The target is a CMP/dCMP-type deaminase domain-containing protein from the Patescibacteria group.

Target sequence: MQDYFDQASAYLQDSNCAKIKLGAVIVKNNVILSTACNLCAPNGNSYNDRHVHCLRMDVTSGTGYELCKGIHAEVIACLNIRPGRTIEELAQFANYKKPAKKDILSAFTAEEKTRLKNATMYLAGHYYSCDGCKRFLAILGIRDIRFKESRIR

Starting binder: QEYYYYSFSIPDPNRVTARIRRRDGTTRTFRVRLAPGEDPDDFLELFWAFDPENFEPSDLRAPEFRGVQLLGFEERQ

Backbone model:
Amino acid sequence: MQDYFDQASAYLQDSNCAKIKLGAVIVKNNVILSTACNLCAPNGNSYNDRHVHCLRMDVTSGTGYELCKGIHAEVIACLNIRPGRTIEELAQFANYKKPAKKDILSAFTAEEKTRLKNATMYLAGHYYSCDGCKRFLAILGIRDIRFKESRIR
Amino acid sequence: QEYYYYSFSIPDPNRVTARIRRRDGTTRTFRVRLAPGEDPDDFLELFWAFDPENFEPSDLRAPEFRGVQLLGFEERQ
């Protein structure tokens, strides 16, 4: 059996987040459909910048998501089913923006939604998904979410 | 196994099985029948809004779950 947590862990180093690094892999029928890490925009300027401070640095995990301007690995992994989206396109679905269900659904073609539906998501680096991410995944029909704690800070 | 999960299956249009492995190592299974015409994906959104890790069978008595019938509940350490 392939260890998809090891696959998700490979993306932790690509995250620019100062608080916690996450890697995500979407799998269906033993095929990796998509991958991502979380991304943050320090000072609101660039998602490519590595940053030292996070507004949520001292906030309890699972709380204070309104303070985070980043794009969560779960959301990016879904959106990456179509390669080549711009950072601006991904940022429309950052958790703090609380995107409407119809806007989430309209971001995907019918074929992309079919590929994502009933897929399994593997997350490395954290043991929870936030409520916004859970909702995003539920809307897309991703119904099996597995978590393994961070092996890299 | 040192991973945790939420896993939902829809064996037919009117039923949902939710399996949760919590951080304390317990595993819970809820089997429900939905109200006629209810979309299983709408139920899943609502179930997640009630925080699956802390969801109790008695929460199905909330007005949001009107017409939903608990068919079975199991908890294993």

All structures and binding effects here are computed predictions, not laboratory measurements.

Problem: Is S7R predicted to make the binder less effective?

Solution: Yes, less effective. Ser7, on the binder's first strand, only grazes target Arg143 and Asp144, and the mutant cannot be placed reliably. The old contacts do not explain why. The starting design remains the incumbent.

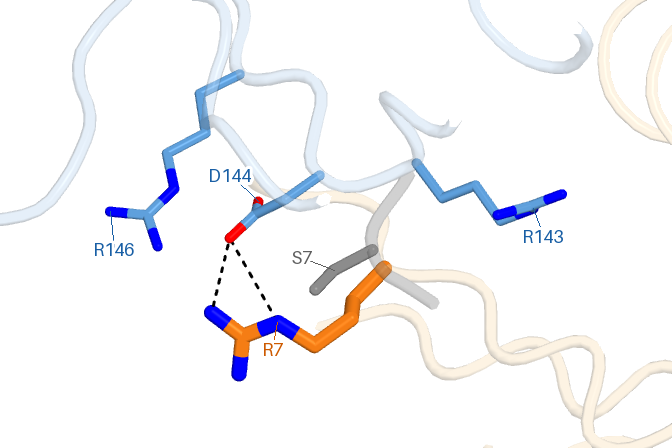
S7R near target Arg143, Asp144 and Arg146, with the old side chain gray, the new orange and the target blue. These views use one predicted model apiece and draw its polar contacts as dashes; the description keeps to bonds found in a majority of the models.

Problem: With W48F, would the modelled complex be more or less stable?

Solution: More stable. On the binder's first helix, Trp48 rests against target Lys134, Leu137, Ala138 and Ile145. Phenylalanine keeps all but Leu137, and binder Pro52 now meets Lys134. The smaller ring may fit this largely nonpolar patch more comfortably. The swap stays.

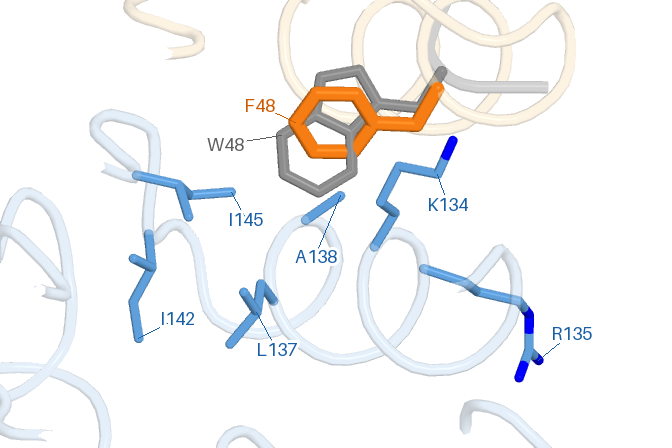
W48F beside target Lys134, Leu137, Ala138 and Ile145.

Problem: What would you expect P52L to do to predicted binding?

Solution: Improve it. Leucine touches target Lys134 less than the loop proline did, but the backbones of binder Phe48 and Phe50 gain hydrogen bonds to that lysine. A freer loop may allow this, outweighing lost salt bridges from binder Asp42 and Asp51. This mutant becomes the incumbent.

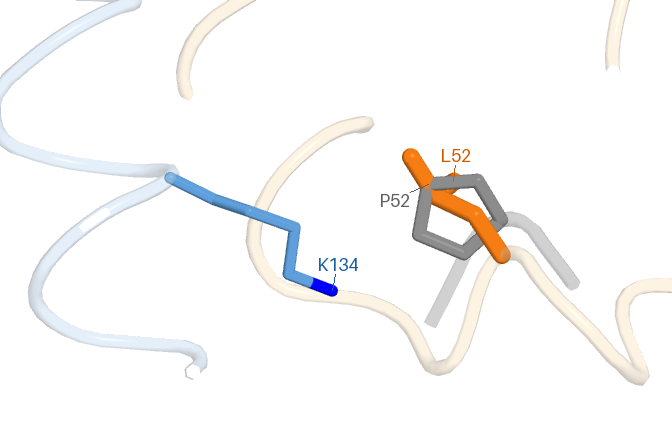
P52L beside target Lys134.

Problem: Does E45D weaken predicted binding?

Solution: Yes, greatly, and it is dropped. The binder's helical Glu45 lies against target Ile139 and forms a salt bridge with Lys101. The mutant has no trustworthy bound arrangement. Aspartate keeps the charge but probably lacks the reach.

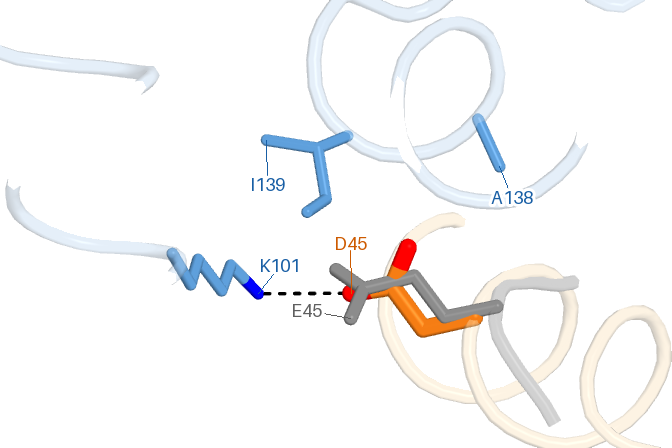
E45D with target Lys101, Ala138 and Ile139.

Problem: If E2K went in, would the predicted complex gain or lose stability?

Solution: It would lose stability. Either loop residue only brushes target Lys148, but lysine brings a like charge, which may be unwelcome. Binder Tyr4 also loses touch with target Glu149, although binder Asp42 regains Lys101. The incumbent stands.

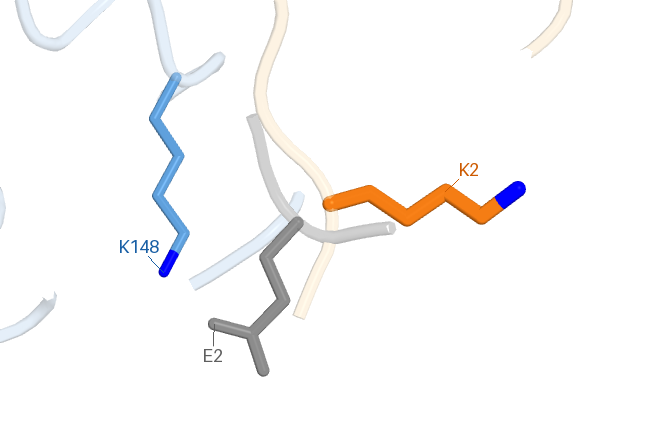
E2K near target Lys148.

Problem: If you tried F48L, what binding prediction would you anticipate?

Solution: A decline, so Phe48 stays. Leucine keeps target Lys134 and Ala138 but misses Ile145, and binder Asp41 loses its salt bridge to target Lys117. Phenylalanine seems the best size tried, between bulky tryptophan and leucine.

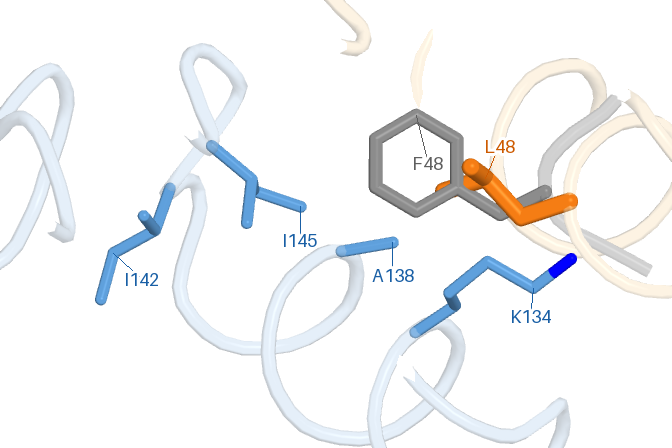
F48L among target Lys134, Ala138 and Ile145.

Problem: Does F8Y+R23F make the modelled binder less effective?

Solution: Yes, far less, and both are discarded. Binder Phe8 pairs its strand backbone with target Arg143 and leans on it, while the loop's Arg23 touches target Tyr127 and pairs with Glu149. No dependable complex emerges. The added hydroxyl or the lost charge could be responsible.

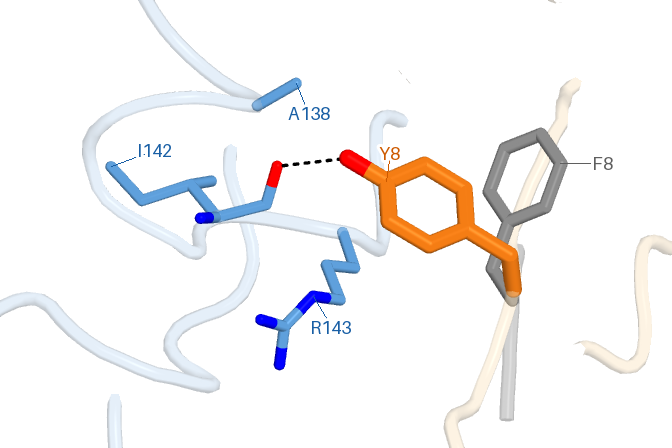
F8Y near target Ala138, Ile142 and Arg143.

Problem: Would L44F leave the computed complex more or less stable?

Solution: More stable. The binder's helical Leu44 meets only target Arg143, whereas phenylalanine also covers Ala138, Gly141 and Ile142. That broader coverage plausibly explains the gain, even though binder Glu45 stops resting on target Lys101. The swap is carried forward.

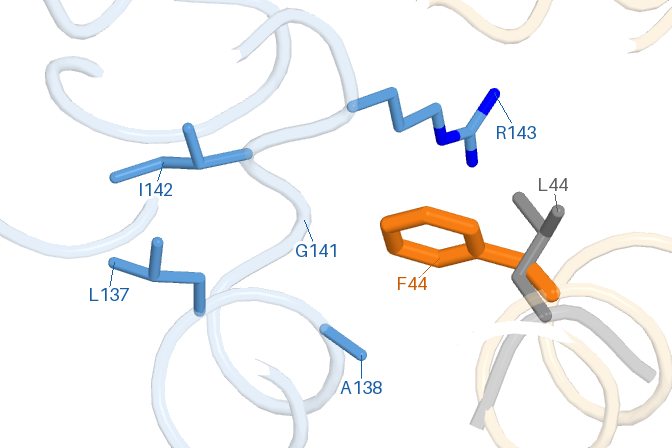
L44F beside target Ala138, Gly141, Ile142 and Arg143.

Problem: What binding prediction would you expect for S7P+L52P?

Solution: A steep decline, so the incumbent stays. Binder Ser7 and Leu52 touch the target only lightly, yet the mutant cannot be positioned with confidence. Pro52 was tolerated earlier, making Pro7 the likelier cause, though this is not isolated. Proline lacks a backbone NH and could distort the strand that pairs with the target.

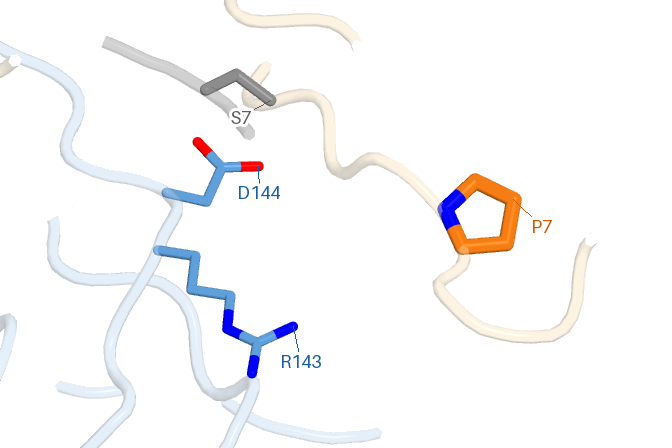
S7P, overlaid on the earlier design's pose, with target Arg143 and Asp144.

Problem: Is Y5Q expected to impair binding?

Solution: Yes, severely, and it is rejected. Tyr5, in the binder's first strand, lies against target Arg146; with glutamine, no convincing complex appears. An aromatic face suits arginine's flat charged group and may also steady the strand.

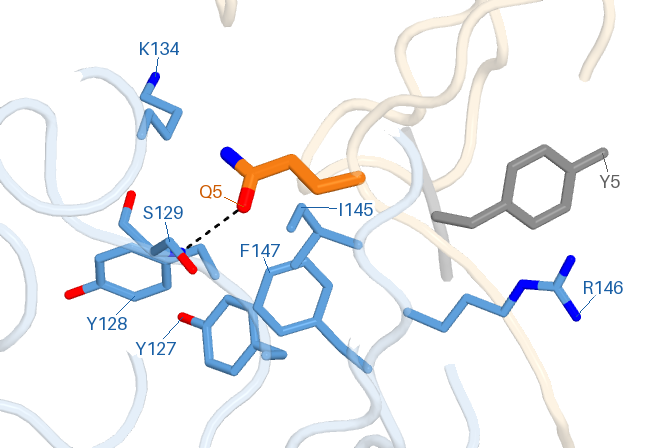
Y5Q near target Ile145, Arg146 and Phe147.

Problem: With E2D+S7R+P11V+R76L, is the modelled complex more or less stable?

Solution: More stable, and all four are kept. Binder Asp2 forms a salt bridge with target Lys148, which glutamate only skimmed. Arg7 forms another with target Asp144, despite the like charge of Arg146 nearby. Binder positions 11 and 76 make no lasting target contact before or after. Elsewhere, binder Tyr4 hydrogen-bonds to target Glu149, and binder Ala49 meets Arg135. No single swap earns the credit, and S7R alone fared worse in the starting design, so its context appears to matter.

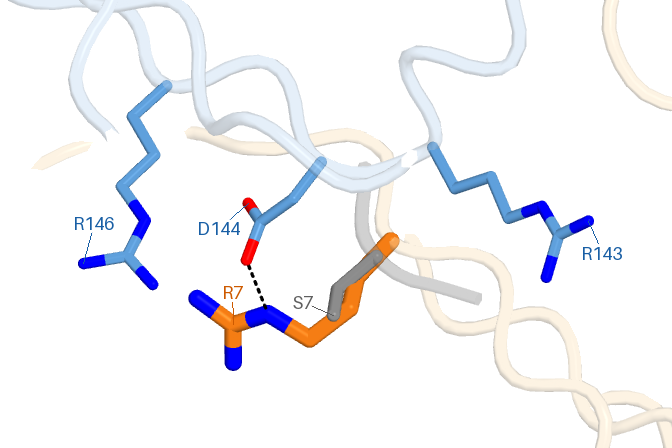
S7R with target Arg143, Asp144 and Arg146.

Problem: If you tried F44Q, what would you predict for binding?

Solution: A large decline, so the incumbent holds. The binder gives up the ring covering target Ala138 and Gly141 through Arg143, and its placement becomes uncertain. In this setting, glutamine apparently cannot replace that packing.

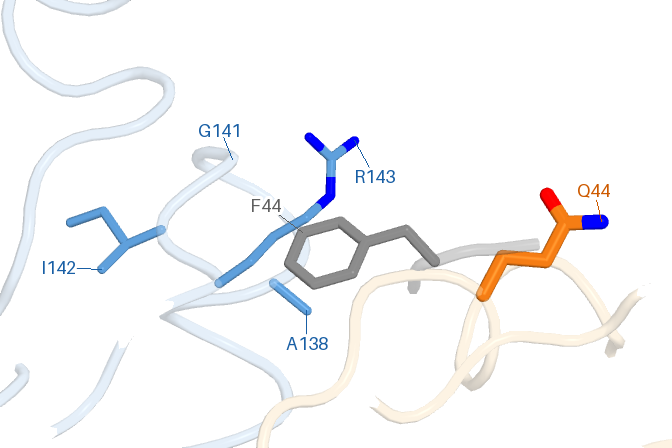
F44Q beside target Ala138, Gly141, Ile142 and Arg143.

Problem: Does F50R reduce the binder's predicted effectiveness?

Solution: No, it is about equally effective. Either loop residue hydrogen-bonds to target Lys134 through its backbone, which may explain the tolerance. Binder Tyr4 loses its hydrogen bond to Glu149, and Phe44 its contact with Gly141, at no clear cost. The incumbent is retained.

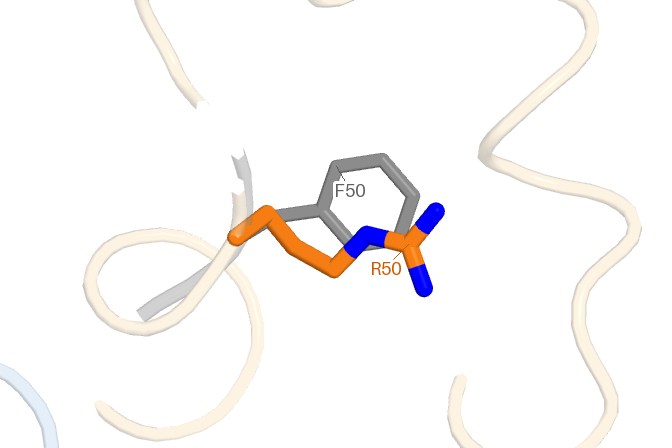
F50R, with no target residue close enough to draw.

Problem: If F44Q+F50Q went in, would the computed complex be more or less stable?

Solution: More stable. Binder Gln44 covers less than phenylalanine but still touches target Ala138 and Arg143, and adds hydrogen bonds to Arg143 and the Ile142 backbone. Gln50 preserves the backbone bond to Lys134. Binder Asp42 and Glu45 gain salt bridges to target Lys101 and Arg135 respectively, while Asp41 loses Lys117. Since F44Q alone fared badly in the same incumbent, Gln50 makes the difference, perhaps by letting the helix settle differently. Whether Gln50 would help alone is untested. Both are kept.

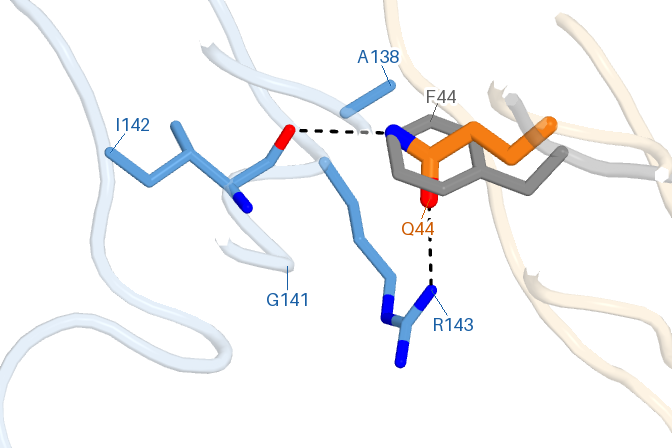
F44Q with target Ala138, Gly141, Ile142 and Arg143.

Problem: What would you anticipate for modelled binding with D2F+Y6R+I10V+A49P?

Solution: A sharp decline, with no credible complex, so none is kept. Binder Asp2 and Ile10 now barely reach the target, but Tyr6 sits against target Lys134 and Phe147, and Ala49 against Arg135. Arg6 could repel Lys134, and Pro49 could disturb the helix; the causes cannot be separated.

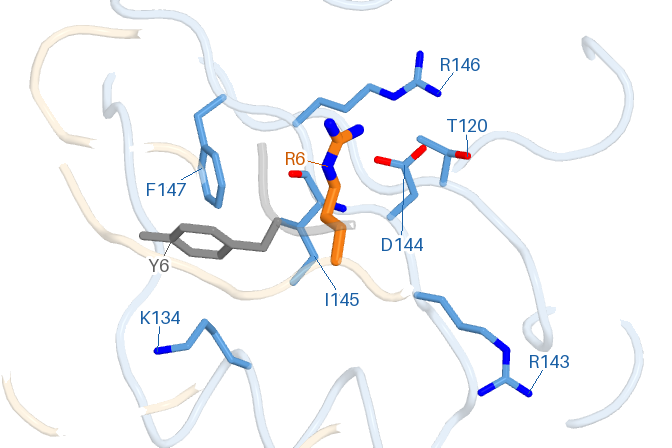
Y6R, overlaid on the earlier design's pose, near target Lys134, Ile145 and Phe147.

Problem: Is D2P+R23E+E45D+A49L predicted to make the binder less effective?

Solution: Yes, much less, and the incumbent stays. The swaps alter binder Asp2 near target Lys148, Arg23 against Tyr127 and Tyr128, Glu45 bridging Lys101 and Arg135, and Ala49 against Arg135. The mutant's position is unresolved. E45D is a suspect from its earlier solo result, but the others may contribute.

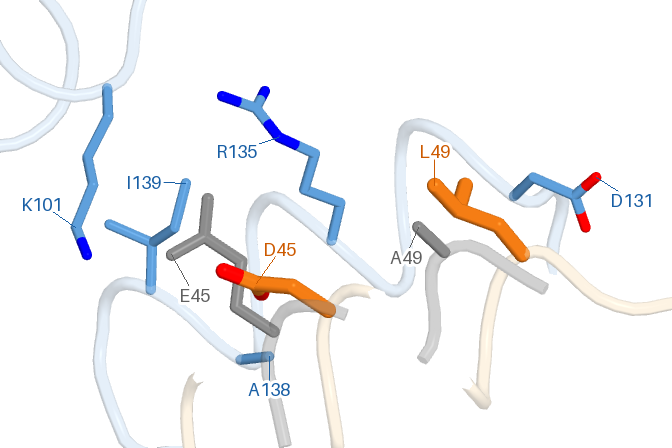
E45D+A49L, overlaid on the earlier design's pose, near target Lys101, Arg135 and Ile139.

The best design is the incumbent established by F44Q+F50Q. It is predicted to bind far better than the start, with a confidently modelled interface.

Final binder: QDYYYYRFSIVDPNRVTARIRRRDGTTRTFRVRLAPGEDPDDFQELFFAQDLENFEPSDLRAPEFRGVQLLGFEELQ

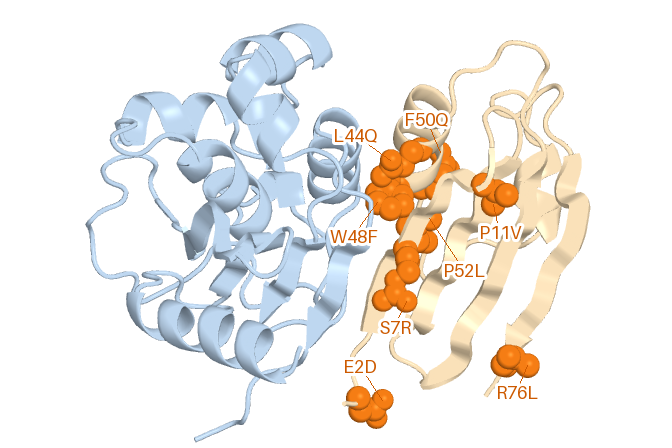
The final complex, with the target pale blue, the binder pale orange and side chains changed from the start as orange spheres.

The predictions favor a binder strand that pairs its backbone with target Arg143, Ile145 and Phe147 through positions 8, 6 and 4. Its side chains are largely aromatic, with the clearest support for Tyr5 against target Arg146. Binder Arg7 can pair with target Asp144, but appears in an improved design only alongside other swaps.

On the binder's helix, they favor Phe48 over target Lys134, Ala138 and Ile145, and acids at 41, 42 and 45 facing target Arg143, Lys101 and Arg135. Position 44 can use phenylalanine for packing, or glutamine for hydrogen bonding when Gln50 accompanies it. The following loop does well with Leu52 and with backbone that reaches target Lys134.

They argue against shortening binder Glu45, replacing Tyr5 with glutamine, putting leucine at 48 or placing lysine at 2 near target Lys148. New prolines in the contacting strand or helix also look risky, though they are tried only in combination.